Substitutions in a minibinder directed at an Smr domain

A tryptophan on one of its helices, flanked by an arginine and a methionine, marked the site studied on the Smr domain-containing protein from Eubacteriales. The binder was an 88-residue minibinder that met this surface with its first two helices. Every structure and effect described here was computed, and none was confirmed by experiment.

Target sequence: MKVDLHRMRVWEAAMYLNEAVNNAPENIKEIIVIHGYHNGTSLLDMVRKDFINKRVGKKLLGINQGITSLILN

Starting binder sequence: SYEDTLEAIRAIRRAGKTDRAFARQLTRLLIKAAREEFRSDEPRDREIRRYAAELEAVVGTDWPRVLEVLRRLRRVAAPGHAEELAAQ

In the starting model, the binder's A8, L30 and A33 lay against that tryptophan, the target's W11. On the binder's first helix, D4 and E7 formed salt bridges with target R9, and A11 met target M15. On the second, F22, Q25, L29 and K32 reached a surface that included the target's N18, I52, M46 and D50. Each variant was compared with the parent sequence, meaning the best design up to that point. All substitutions were in the binder.

The A15→V, F38→H variant showed far better predicted binding. Binder V15 grazed the target's M15, which the alanine had not reliably reached, while loop position 38 made no lasting contact with either side chain. The surrounding packing shifted: binder E7 and A11 settled against target W11 and binder L26 against M15, as L30 and A33 left the tryptophan. This reseating may have explained the gain, although neither substitution could be credited alone. Both were carried forward in the new parent sequence.

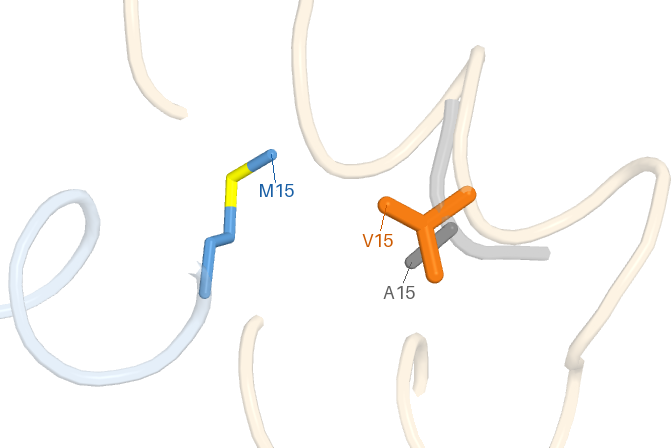
A15→V beside target M15, with the old side chain in gray, the new one in orange and target residues in blue. The close-ups each come from a single predicted structure, whose polar contacts are dashed; some don't hold up in repeat predictions, and the text doesn't count them.

When A8→W and L29→K were introduced, the modelled complex was much weaker. No reliable binding arrangement emerged. In the parent, A8 had lain against target W11, and L29 against target V10, M46 and D50. A bulky indole may have found no room at the first site, and lysine would have brought charge into a partly nonpolar patch at the second.

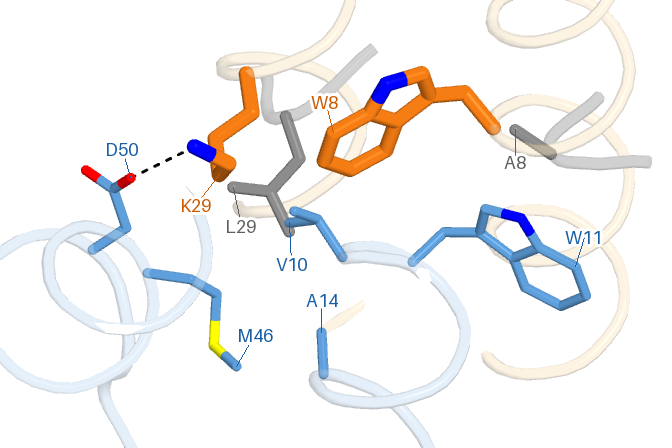
L29→K and A8→W with target V10, W11, A14, M46 and D50.

Introducing A8→Y and F22→K brought a steep decline in predicted binding. The binder could not be placed with confidence. Tyrosine again put a large ring where a methyl group had met target W11, while lysine removed the phenyl ring that had covered target A14, M15 and N18. Crowding or lost hydrophobic contact could each have been responsible.

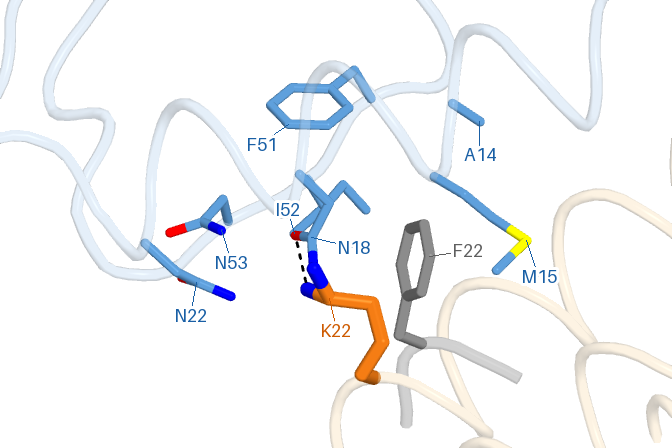
F22→K with nearby target residues, including A14, M15 and N18.

The F22→Y, Q25→L variant showed much poorer predicted binding. Its position on the target was uncertain. The parent's Q25 had rested on target I52 and formed a hydrogen bond to its backbone, a bond that a leucine side chain cannot make. Tyrosine kept the ring at position 22 but added a hydroxyl, which may have been awkward to accommodate near target A14 and M15.

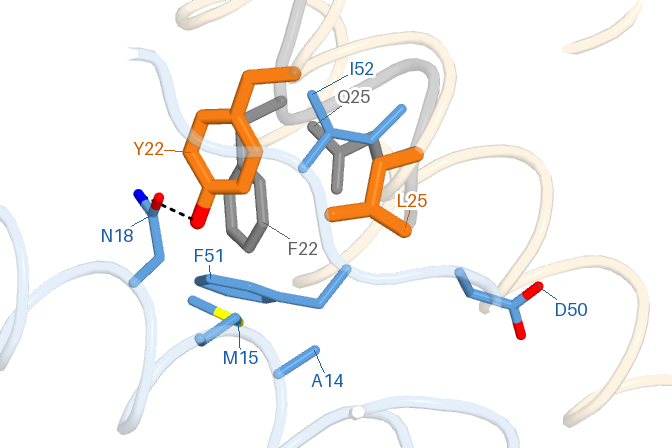
F22→Y and Q25→L with target A14, M15, N18, D50, F51 and I52.

When E7→D and F22→W were introduced, the predicted complex was far weaker. Both substitutions preserved chemical class, yet no dependable model resulted. Aspartate, one methylene shorter, may have been unable to pair with target R9 while also lying on W11, as E7 had done. Tryptophan may likewise have been too large for the space F22 had occupied.

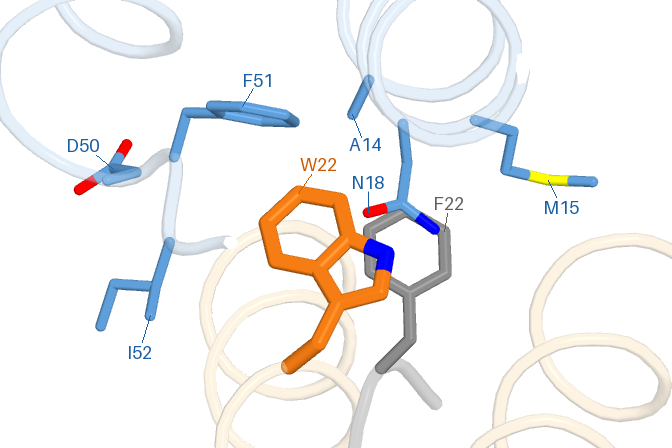
F22→W with target A14, M15, N18, D50, F51 and I52.

Introducing E7→F and A11→G caused a large fall in computed binding. Binder F7 lay against target W11 and E12 but could not replace the salt bridge to R9. Glycine lost the contacts that binder A11 had made with target W11 and M15, and it also tends to destabilize helices. The added aromatic surface apparently did not offset these losses.

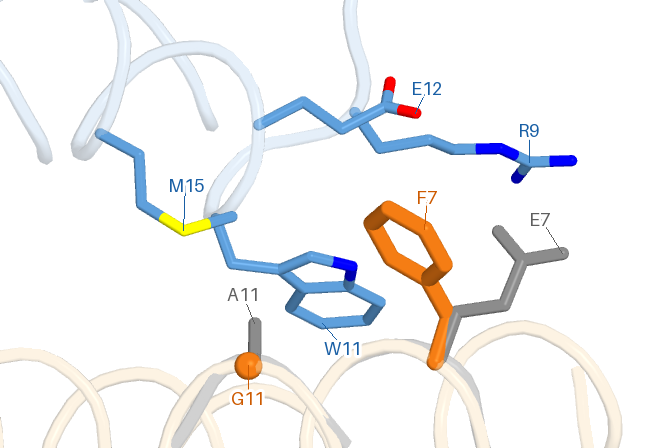
E7→F and A11→G with target R9, W11, E12 and M15.

The A8→G, R14→E variant showed markedly poorer predicted binding. Binder G8 only brushed target W11, and E14 lost the arginine's marginal contact with target M15. Elsewhere, the binder's D4 traded its salt bridge with R9 for a backbone hydrogen bond to W11, and its V15 and Q25 gained packing on target M15 and F51. However, binder A11 left W11 and L26 left M15, suggesting that the methyl group at position 8 might have helped to seat the helix.

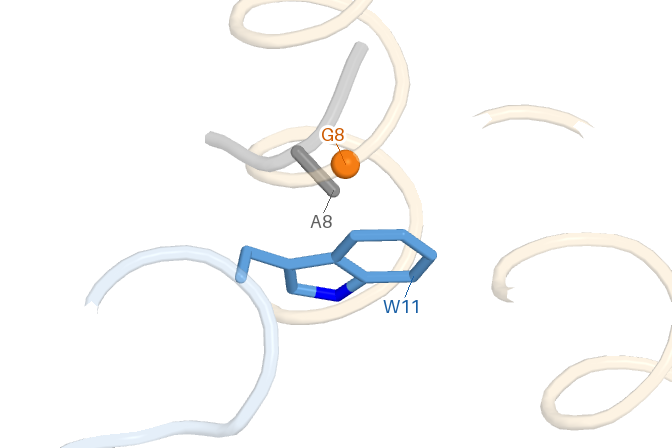
A8→G beside target W11.

When D19→H and K32→Y were introduced, the modelled complex was much weaker. No trustworthy placement was obtained. The binder's loop residue D19 had only skimmed target N18, whereas K32 had formed salt bridges with target D45 and D50. Losing the positive charge opposite those carboxylates was the likelier cause, though it was not tested separately.

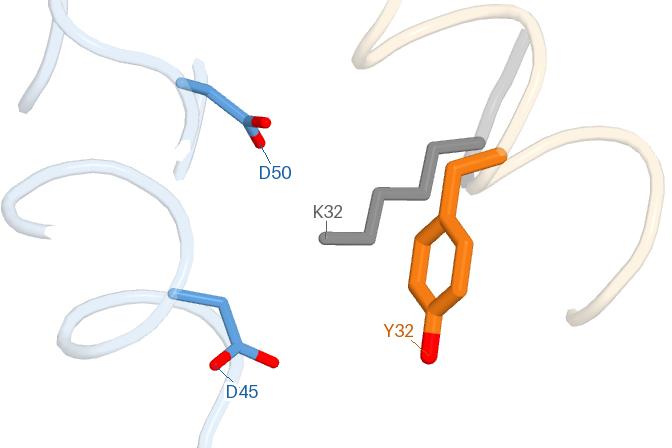
K32→Y with target D45 and D50.

Introducing L29→M and E36→F gave a decline in predicted binding. Binder M29 kept contact with target D50 but met W11 instead of V10 and M46, and F36 lost the glutamate's faint contact with target S42. Binder D4 gained a backbone hydrogen bond to W11, and E7 and V15 gained packing on target R9 and M15, but A11 parted from W11 and L26 from M15. Branched leucine may have filled its patch better than flexible methionine.

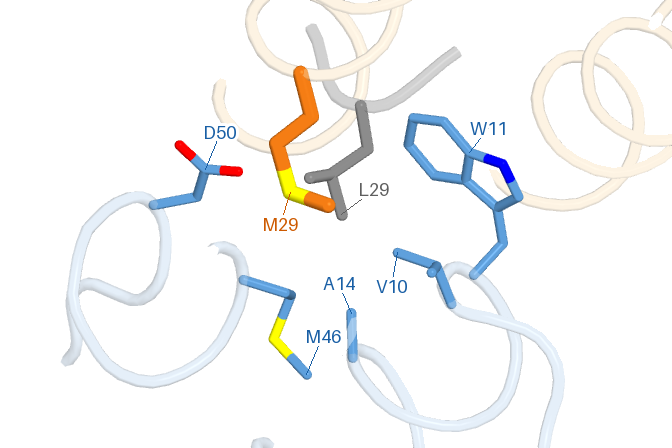
L29→M with target V10, W11, A14, M46 and D50.

The A11→G, K32→E variant showed far poorer predicted binding. Glycine again made no lasting contact, and binder E7 slipped off target W11. At position 32, the salt bridges to target D45 and D50 gave way to a negative charge close to D50. Repulsion probably compounded the loss of packing.

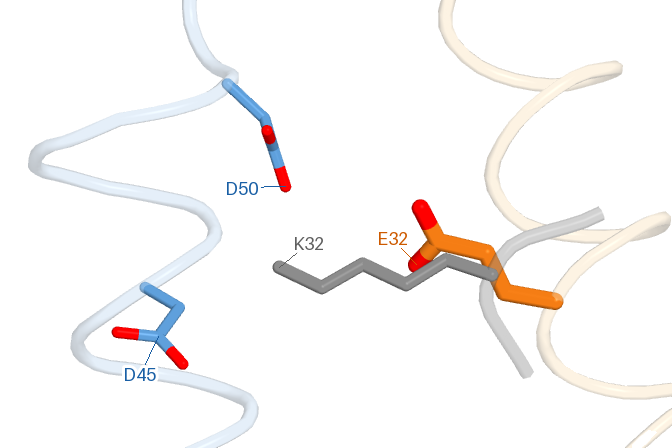
K32→E with target D45 and D50.

When E7→A and D19→P were introduced, the computed complex was far weaker. The model gave no credible arrangement of the two chains. Alanine lacked the charge with which E7 had engaged target R9, and much of the length it had laid on W11. Proline replaced a residue with little target contact but could have distorted the binder's loop.

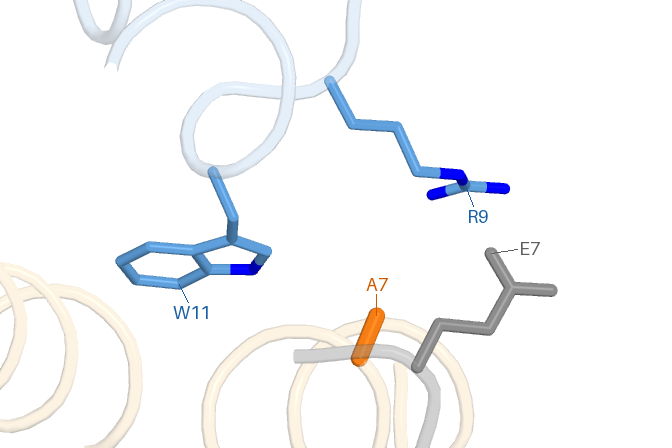
E7→A with target R9 and W11.

Introducing E7→L and K32→Y led to a sharp decline in predicted binding. The binding geometry was again unresolved. Leucine could in principle have covered target W11, but the pair removed both the acid facing target R9 and the base facing D45 and D50. These charges may have helped to orient the two helices.

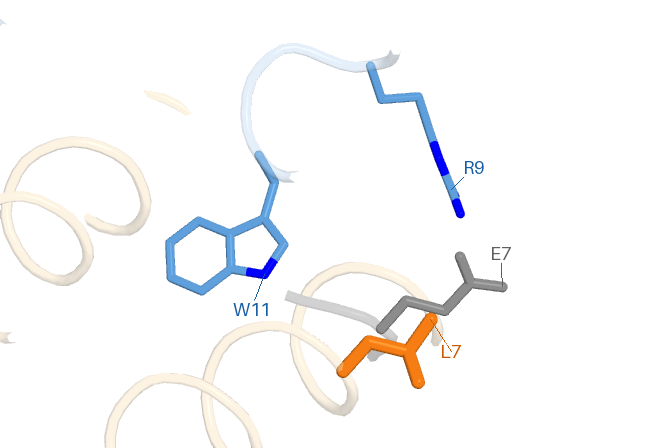
E7→L with target R9 and W11.

The K32→R, E36→H variant showed much poorer predicted binding. Binder R32 kept the salt bridge to target D50 but not to D45, H36 lost the slight contact with target S42, and binder A11 came away from target W11. These modest changes did not fully explain so large a decline, but keeping the positive charge had not been enough in this pairing.

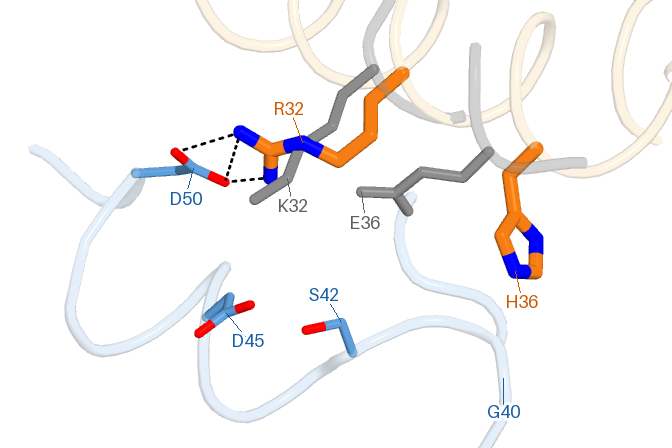
K32→R and E36→H with target G40, S42, D45 and D50.

When E7→W and L26→I were introduced, the modelled complex was much weaker. Binder W7 lay against target R9 and W11 without the salt bridge, while I26 met target M15 as leucine had. The binder's L29, L30 and A33 moved onto W11 and its A11 moved off, partly restoring the starting arrangement. Extra packing on the tryptophan seemed a poor exchange for the charge pair and the close alanine contact.

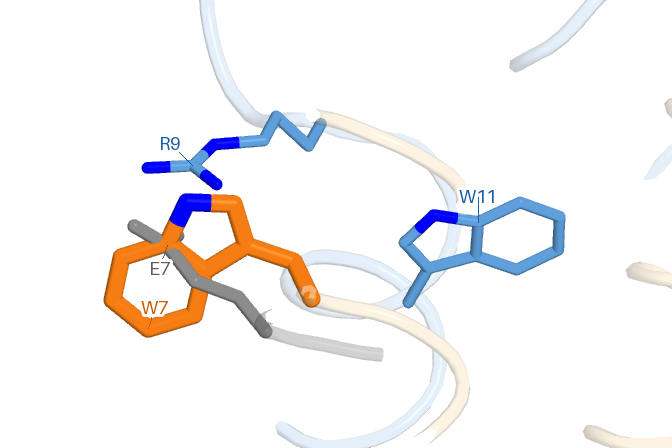
E7→W with target R9 and W11.

Introducing A8→T and A11→G produced a decline in predicted binding. Binder T8 still rested on target W11, whereas G11 lost hold of both W11 and M15. The missing methyl group was the more evident explanation, consistent with the other variants carrying this glycine, although threonine's lower helix propensity could have contributed.

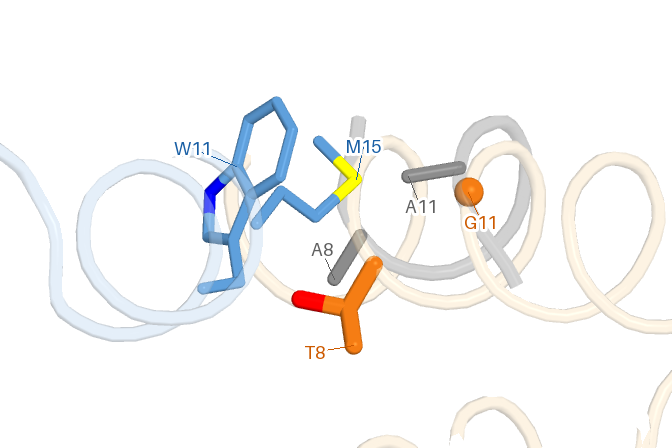
A11→G and A8→T with target W11 and M15.

The Q25→N, K32→G variant showed far poorer predicted binding. No convincing complex formed in the model. Asparagine kept the amide but may have been too short to reach the backbone of target I52. Glycine removed the charge facing target D45 and D50 and probably loosened the second helix.

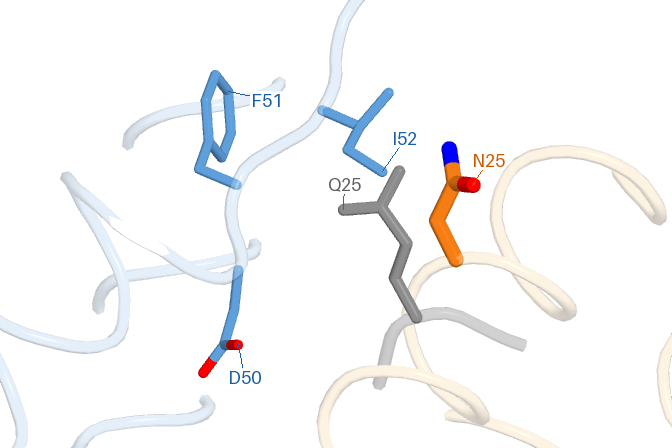
Q25→N with target D50, F51 and I52.

When D4→N and G60→S were introduced, the predicted complex was tighter. Binder D4 had lain against target R9 and formed a salt bridge with it, whereas N4 made a hydrogen bond to target W11. With binder E7 still paired to R9, a neutral amide may have been more useful here than another acid. Loop position 60 made no lasting target contact before or after, though an indirect effect could not be excluded. Both substitutions were kept.

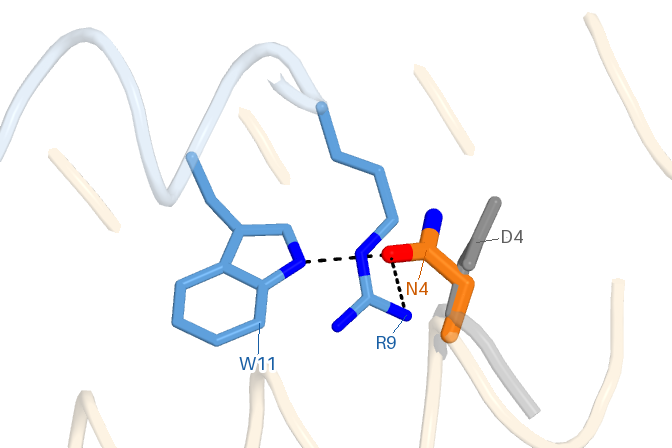
D4→N with target R9 and W11.

This variant was the best overall. It carried D4→N, A15→V, F38→H and G60→S, had a confidently modelled interface, and was predicted to bind far better than the starting design.

Final binder sequence: SYENTLEAIRAIRRVGKTDRAFARQLTRLLIKAAREEHRSDEPRDREIRRYAAELEAVVSTDWPRVLEVLRRLRRVAAPGHAEELAAQ

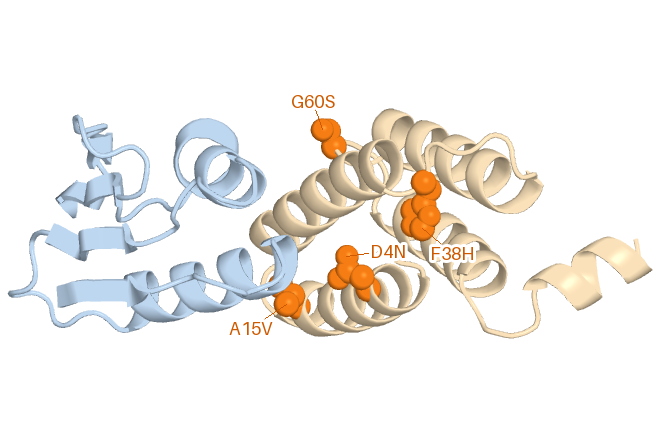
The final complex, with the target in pale blue, the binder in pale orange and side chains that differ from the start as orange spheres.

Because substitutions came in pairs, the preferences at individual positions remained inferences. Around the target's W11, the predictions favored alanines at binder positions 8 and 11, an asparagine at 4 to form a hydrogen bond, and a glutamate at 7 long enough to lie on the ring while pairing with target R9. Around target M15, they favored nonpolar side chains, with valine at 15, leucine at 26 and phenylalanine at 22, the last also covering target A14 and N18. The rest of the interface was carried by a glutamine at 25 reaching the backbone of target I52, a leucine at 29 against target V10, M46 and D50, and a lysine at 32, which in the final model paired with D50 alone. The predictions disfavored variants with large rings at 8, glycine at 8 or 11, or loss of the charge at 7 or 32, and even conservative replacements at 7, 22, 25, 29 and 32 fared worse in the combinations tried.